A nanobody against the accessory Sec system protein Asp3

The surface this nanobody covers is a patch of beta strands and an adjoining loop, where valines and other small side chains lie among acidic ones. It belongs to the accessory Sec system protein Asp3 from Lachnospiraceae, and the sequence used may be just one domain. The structures and binding effects described here are all inferred by computation, and none has been observed experimentally.

Target sequence: MTGEKWTIYWNEYSSDTYLYGSEIWYHGKTDVEFQNMLMPPGTVIKQWHSKTNYQAQRIEPALPMIDGESEYRVTVAIDCQEGEAWMVRLLFFDKYDVEAGSVIIREGVSVFQCPLKTYSYRMQLINGGMTRFHFHSIVIEEIEYEPEVEEETKRRWWKRKSGKKKASGKLDDKKSEKGMNPGKKDCK

Starting nanobody: QVQLVESGGGSVQAGGSLRLSCAASGSISSLGIIGWYRQAPGKQRELVAAIYGTDTPTYADFVKGRFTISRDNAKNTVYLQMNSLKPEDTAVYYCKAQPIRRVGRPPSPDYWGQGTQVTVSS

A model of the two together, with the target as the first chain:
Amino acid sequence: MTGEKWTIYWNEYSSDTYLYGSEIWYHGKTDVEFQNMLMPPGTVIKQWHSKTNYQAQRIEPALPMIDGESEYRVTVAIDCQEGEAWMVRLLFFDKYDVEAGSVIIREGVSVFQCPLKTYSYRMQLINGGMTRFHFHSIVIEEIEYEPEVEEETKRRWWKRKSGKKKASGKLDDKKSEKGMNPGKKDCK
Amino acid sequence: QVQLVESGGGSVQAGGSLRLSCAASGSISSLGIIGWYRQAPGKQRELVAAIYGTDTPTYADFVKGRFTISRDNAKNTVYLQMNSLKPEDTAVYYCKAQPIRRVGRPPSPDYWGQGTQVTVSS
């Protein structure tokens, strides 16, 4: 089981930020207040990169390296007004800078699988109707693949829909969690 | 399907304390964000505090260190400890849970409790 976790902050020095008509207050590493009353929905407010041309730009990458086919939990900590929305888009590229996939995150905690051929990626905070918000962090955490949950979801969809897509397996632990391994304490 | 039940509301004098509880039916480990919101008469509902799946808390600006959100996974319960209460804290307090989403799957809806009244007298 991996458990690597990376916390991504606003970092005023390392990434593209939409500045036209924007007011930004840096209350601390974990609290950046952003306001723009004229920003259209769909605007990329800020972008982070997993790869930079350090020789030319002297900027270190803001995003961790992640592995193709591994699963990651993304926790987005942004405070905005009720009814306002944001999106976080991940764009994945192969070693030839050809798009290998993309992911749109609309909820505070989401799980995605990194595309197989991923060599680099960008993370974009996209305006969905906010005018003022507080950005705290985005946490990327590598998680253990949970086949039992995925299999149950596939079976439900299969049973409900004409079976056009997408069981069973062993589980992890107790008190909380589990599997059917010899020598494992968790029974059930 | 998760049901949320708030408790611990009531009346208190200014400067007093209350502890709100949000008990969840079912496993809280499948819930990504659990937060407290409040709505005073004539106002829109506003975030008070939230605790994210990594146990990171966030707080609205008006909290200013007076409230603390915490989670007990063994009891499937989230707490809001409210200290130094002011009359402007008078509101109905709601617990909200956002499930963990899997990209590419149909999302589950958010869950709301029924609310608990907090009244702070001058």

Numbering runs sequentially along each chain, without an antibody scheme. At the outset, the binder's CDR3 pairs with a target strand, R101 and V103 making backbone hydrogen bonds along the target's V109 to V111. Binder R101 and R102 form salt bridges with target E107 and E71 respectively. From CDR1, I33 rests against target G108 and V109, while Y52 in CDR2 covers target T75 to A77. Every mutation is in the binder, and each trial is built on and compared with the incumbent, the best design up to that point.

In trial 1, the prediction for L31F+T58V is a gain in binding. Position 31 in CDR1 makes no lasting contact as either leucine or phenylalanine. In CDR2, T58 grazes target D79 and H136, and the valine, which swaps a hydroxyl for a methyl, grazes only D79. The binder settles a little differently, but these contacts explain little and neither mutation can take the credit alone. Both are carried forward.

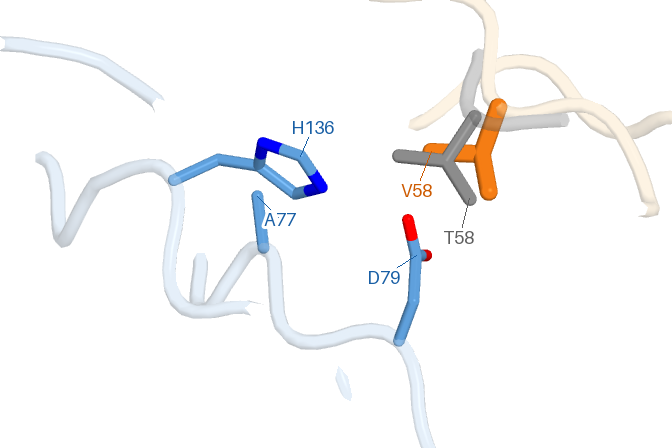
T58V near target A77, D79 and H136, with the old side chain gray, the new one orange and target residues blue. Here and below, any dashes link polar atoms that lie close in one sampled model; a bond that most other predictions lack is treated as absent in the text.

Trial 2 makes I100Y+R101I, and predicted binding is greatly diminished. In the incumbent, these CDR3 residues hold the paired strand: I100 lies against target V109, and R101 against E107 and S110. The mutant cannot be placed reliably. A larger, more polar ring may fit poorly over the valine, or isoleucine may suit the glutamate and serine badly, but the pair cannot be separated.

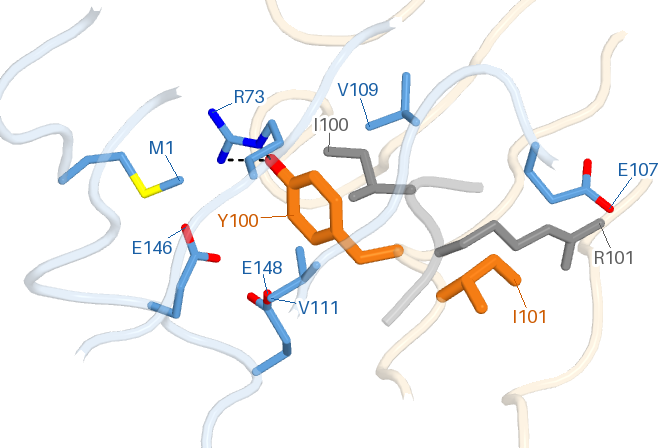
I100Y+R101I, with target R73, E107, V109 and V111.

G53S+I100H, trial 3, is likely very detrimental to binding. G53 in CDR2 just reaches target V109, the same valine that I100 covers, and no dependable model of the mutant complex emerges. Both mutations bring polar atoms toward a hydrophobic side chain, which is a plausible cause. Losing the glycine's backbone freedom could also matter.

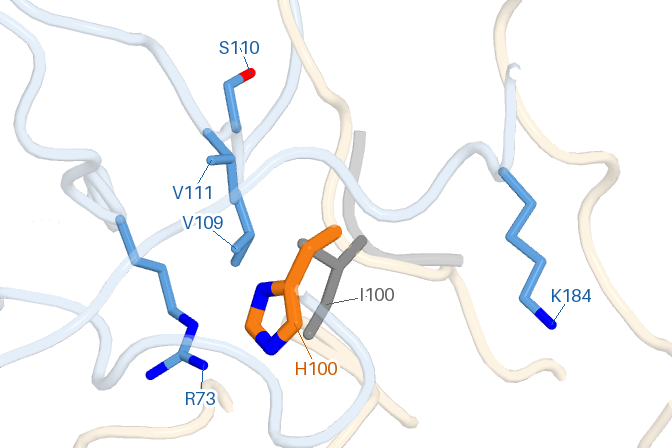
I100H, with target R73, V109, S110 and V111.

In trial 4, R101S+P107S makes the nanobody bind better in the model. Serine at 101 keeps the arginine's contacts with target E107 and S110 and its backbone bonds to V109 and V111. The arginine's salt bridge was already absent after trial 1, so there is apparently little to lose. Further along CDR3, P107 had no stable partner, whereas binder S107 hydrogen-bonds to target E107 as the complex readjusts. A donor facing a carboxylate is a reasonable source of the gain, though it is not tested alone. The pair joins the incumbent.

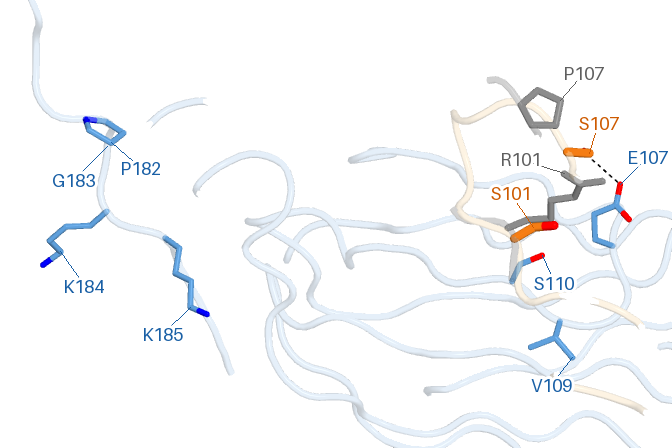
R101S+P107S, with target E107, V109 and S110.

For S108R in trial 5, the computed result is essentially no change. Neither side chain at this CDR3 position engages the target. The binder moves, and its framework D61 no longer sits near the like-charged target D31, yet that brings no evident benefit. The incumbent keeps its serine.

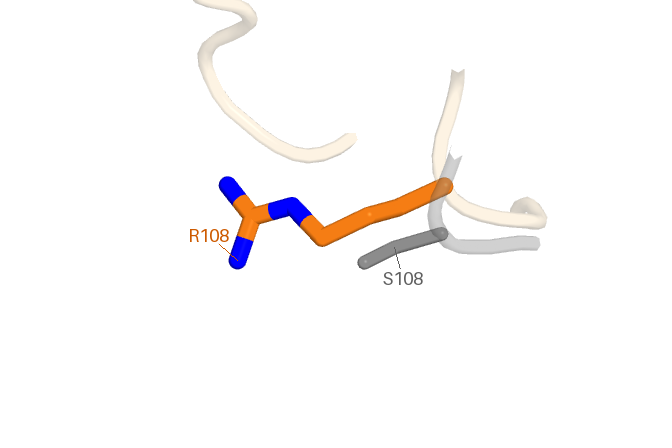
S108R, with the old binder laid onto the new pose and no target residue near enough to draw.

With G32Y+R102K in trial 6, modelled binding falls steeply. G32 in CDR1 lightly touches target V109, and R102 in CDR3 bridges to E71 while lying against V111. The mutant has no well-defined position on the target. A tyrosine may be too much where a glycine sat, and lysine keeps arginine's charge without its reach or shape, so either could contribute.

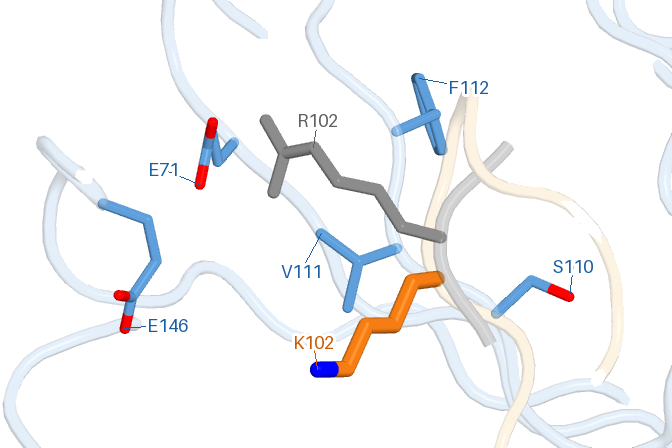
R102K in the variant laid onto the earlier design's pose, with target E71, V111 and F112.

Trial 7, Q98T+S101F, is predicted to be strongly detrimental. Q98 in CDR3 makes glancing contact with target G108, and S101 sits in the paired strand beside target E107 and S110. The mutations shorten one side chain and greatly enlarge the other, but without a trustworthy complex I cannot assign the loss to either.

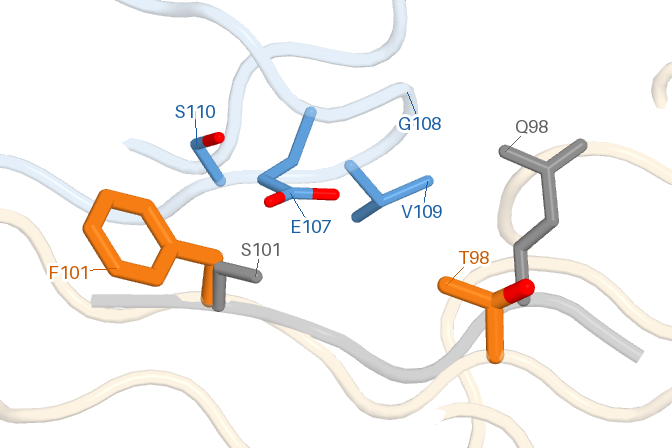
Q98T+S101F, with target E107, G108, V109 and S110.

R102K alone, in trial 8, makes the nanobody bind worse by prediction. The salt bridge to target E71 disappears, and the lysine only brushes V111. Positive charge is evidently not enough: arginine's longer side chain and flat guanidinium probably let it cover the valine and reach the carboxylate together. The loss is smaller than in trial 6, which suggests that G32Y added harm there.

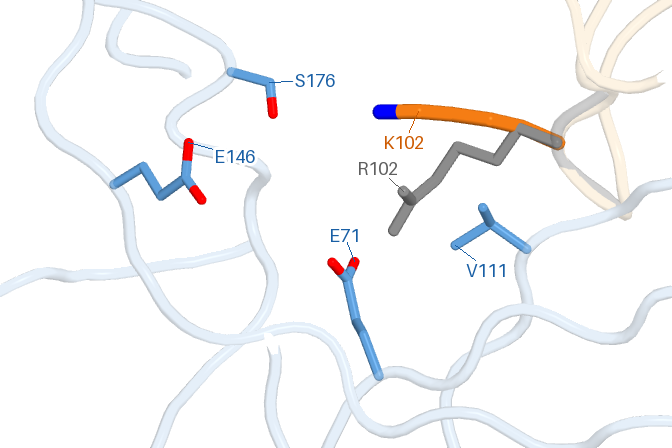
R102K, with target E71 and V111.

In trial 9, the call for P99V+S107Y is a large predicted loss. Position 99 in CDR3 skims target V109 as either proline or valine. Binder Y107 leans against target E107 but lacks the serine's hydrogen bond. In the rearranged complex, binder S101 gains hydrogen bonds to target S110 and the V109 backbone, apparently without compensating. The missing bond to E107 may matter, as may the loss of a proline that restrains the loop.

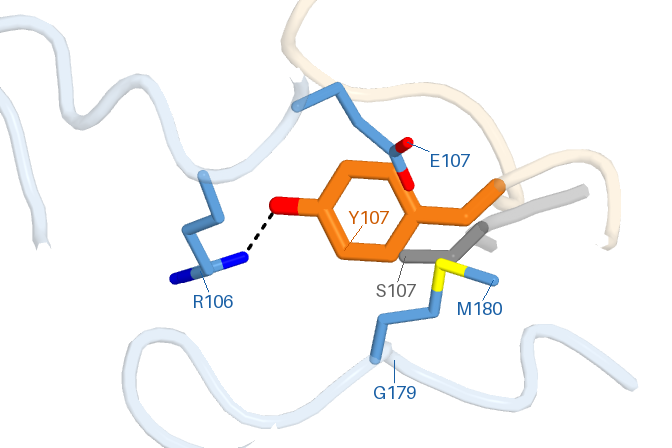
S107Y, with the old binder laid onto the new pose, beside target R106 and E107.

Trial 10 brings Q98E+S101Y, and expected binding is sharply reduced. The incumbent's Q98 and S101 flank the target's E107–G108 loop, and the mutant finds no convincing placement. A new carboxylate near E107 could be repelled, but the tyrosine's bulk is an equally untested explanation.

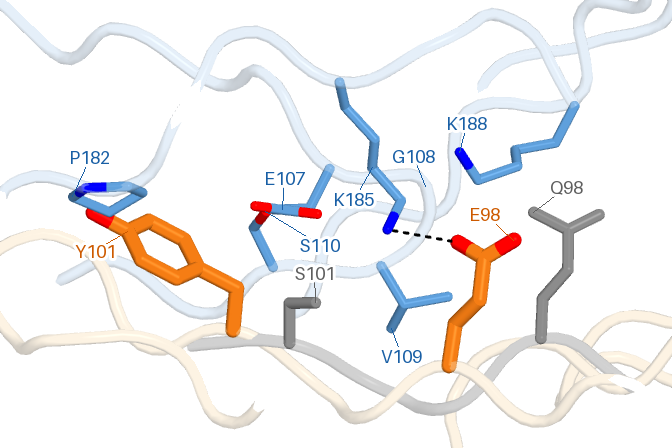
Q98E+S101Y, with target E107, G108, V109 and S110.

I33V, trial 11, is likely beneficial for binding. This CDR1 residue loses a methyl group, keeping its contact with target G108 and giving up the one with V109. The binder reseats, and new hydrogen bonds appear elsewhere: from binder Y52 to the target's I78 backbone, and from binder Q98 to target E107 and the G108 backbone. My reading is that the smaller side chain lets its neighbours come into hydrogen-bonding range. V33 is carried forward.

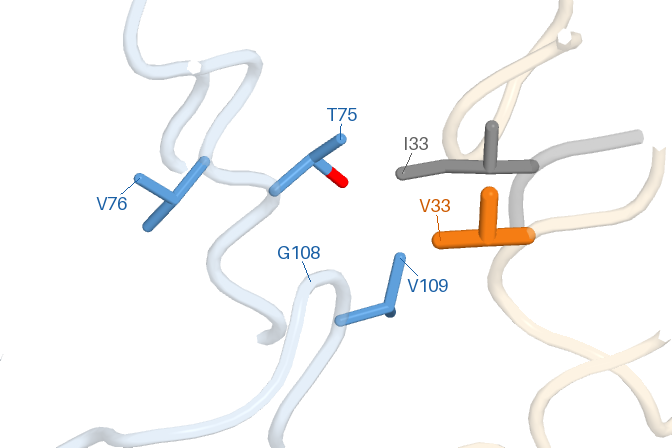
I33V, with target T75, V76, G108 and V109.

In trial 12, G53A+S101Y leaves the nanobody binding far worse in the model. Binder G53 now lies at the edge of target T75 and V109, and S101 still meets E107 and pairs with the strand. The mutant's position is unresolved. Both replacements of G53 have now accompanied large predicted losses, hinting at little room there, but each came with another mutation, and S101Y also figured in trial 10.

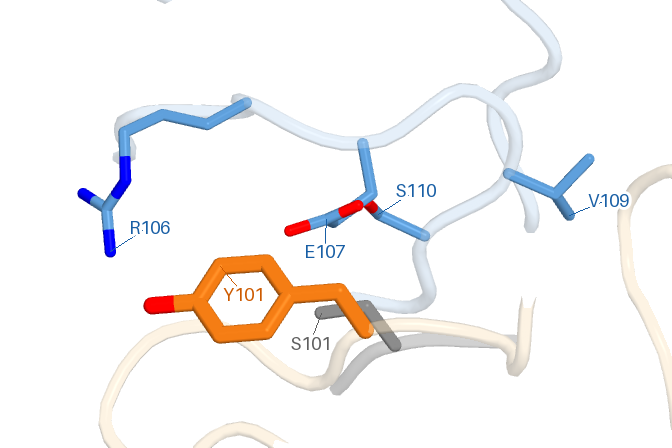
S101Y in the variant laid onto the earlier design's pose, with target E107, V109 and S110.

The prediction for S101I+R102N in trial 13 is a severe loss. These CDR3 positions supply backbone pairing and the salt bridge to target E71, and no credible complex survives their replacement. Asparagine is short and neutral and cannot make that bridge, which fits trial 8, although the isoleucine may share the blame.

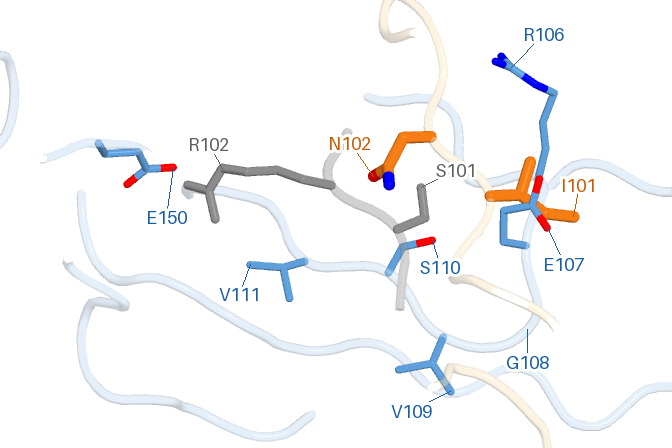
S101I+R102N in the variant laid onto the earlier design's pose, with target E107, V109, S110 and V111.

With T54E+S101F in trial 14, predicted binding is about preserved. Position 54 in CDR2 stays clear of the target. Binder F101 keeps the backbone pairing and lies against target E107 and S110, and binder V103 gains contact with target V111 as the complex adjusts. Against that, binder Q98 and S107 lose their hydrogen bonds to E107, so added packing may offset lost polar contacts. A ring can therefore fit at 101, at least in this background, which shifts suspicion in trial 7 toward Q98T. The incumbent stands.

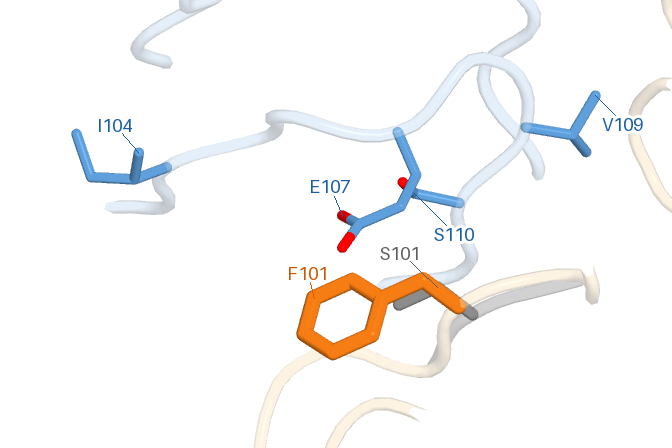
S101F, with the old binder laid onto the new pose, beside target I104, E107, V109 and S110.

Trial 15, V103N+R105W, is expected to damage binding badly. In CDR3, binder V103 nestles against the target's own V103 and F112 and bonds to the V111 backbone, while binder R105 merely grazes target V149 and E150. The mutant cannot be located with any certainty. A polar amide in that hydrophobic spot seems the likelier culprit, though the tryptophan is not excluded.

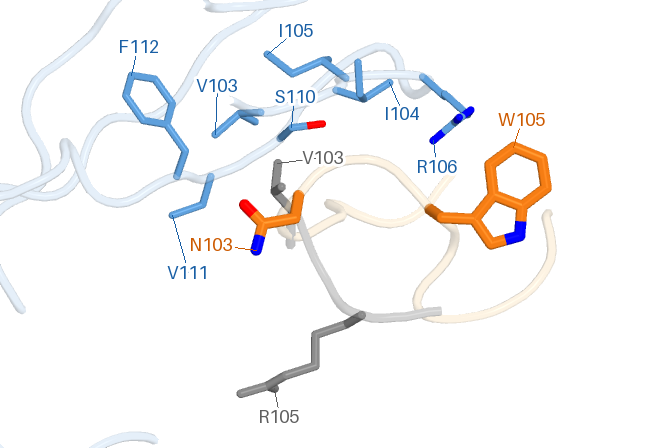
V103N+R105W, with target V103, I105, V111 and F112.

In trial 16, T54D+V58I makes the computed binding much worse. Both are in CDR2. D54 comes faintly into contact with target K5 and V139, where threonine had no partner. V58 by now sits firmly against target H136, whereas isoleucine only skims H136 and A77. The binder is displaced, and the Y52 and Q98 hydrogen bonds gained in trial 11 vanish. The extra methyl may hold CDR2 off the surface, or the aspartate may draw it out of place.

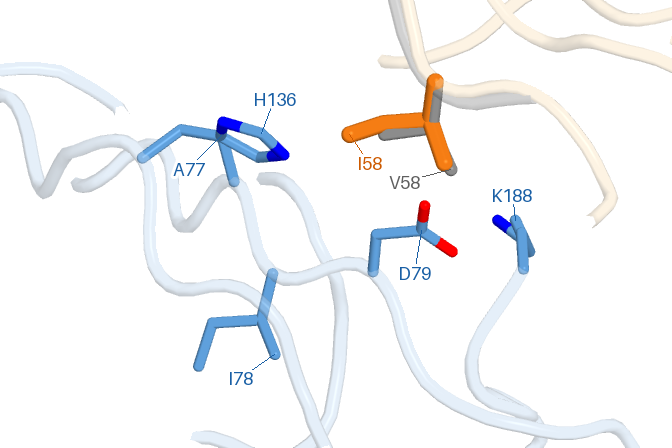
V58I, with the old binder laid onto the new pose, beside target A77, D79 and H136.

For T56I in trial 17, the prediction is a gain. In CDR2, the threonine lightly touches target A77 and S137, and with some resettling the isoleucine extends that to T75 and V139. The contacts stay light, but a longer nonpolar side chain plausibly covers this fairly hydrophobic patch better. I56 enters the incumbent.

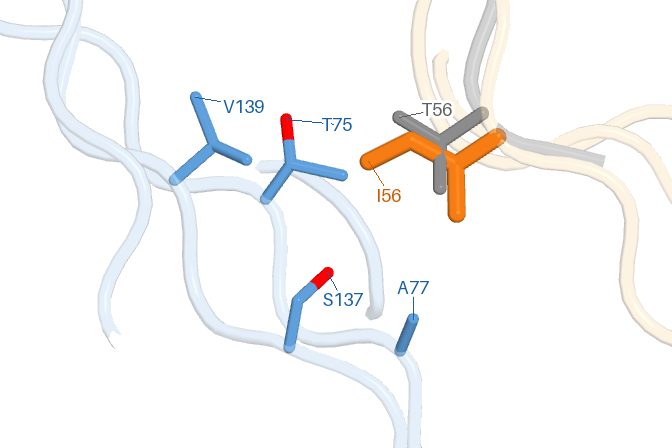
T56I, with target T75, A77, S137 and V139.

With I56V in trial 18, modelled binding is much the same. The binder adjusts, and valine still grazes target A77, S137 and V139 while losing T75. Since valine is about the size of threonine, the previous gain probably owes more to replacing the hydroxyl than to extra length. The incumbent retains I56.

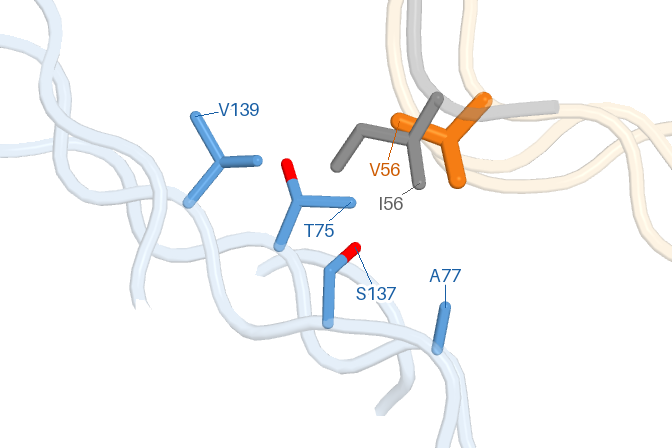
I56V, with target T75, A77, S137 and V139.

The best design overall is that of trial 17, carrying L31F+I33V+T56I+T58V+R101S+P107S. Its interface is confidently modelled, and it is predicted to bind far better than the start.

Final nanobody: QVQLVESGGGSVQAGGSLRLSCAASGSISSFGVIGWYRQAPGKQRELVAAIYGTDIPVYADFVKGRFTISRDNAKNTVYLQMNSLKPEDTAVYYCKAQPISRVGRPSSPDYWGQGTQVTVSS

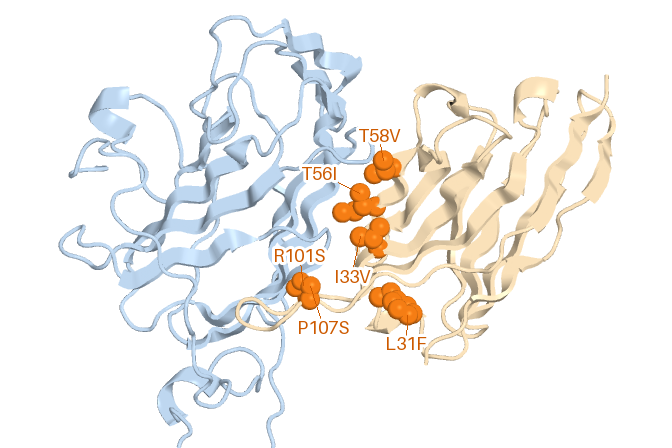
The whole final complex, with the target pale blue, the binder pale orange and side chains that differ from the start as orange spheres.

What the predictions favor on this target is a CDR3 paired backbone to backbone with its V109 to V111 strand. That segment carries hydrophobic I100 against target V109, hydrophobic V103 against target V103 and F112, and an arginine at 102 for target E71, where lysine is a poorer substitute. Position 101 accepts arginine, serine and, in one background, phenylalanine, but serine goes with hydrogen bonds from binder Q98 and S107 to target E107.

Around that core, the models favor modest nonpolar side chains: valine at 33 against target G108, isoleucine or valine at 56, and valine at 58 against target D79 and H136. Binder Y52 covers target V76 and A77 and bonds to the I78 backbone. At the rim, binder D55 pairs with target K5, and binder D61 with R132 and H134, though neither aspartate was mutated. The predictions argue against polar replacements at 100 or 103, side chains at glycines 32 and 53, and giving up Q98, with the caution that each of these was tried only alongside another mutation.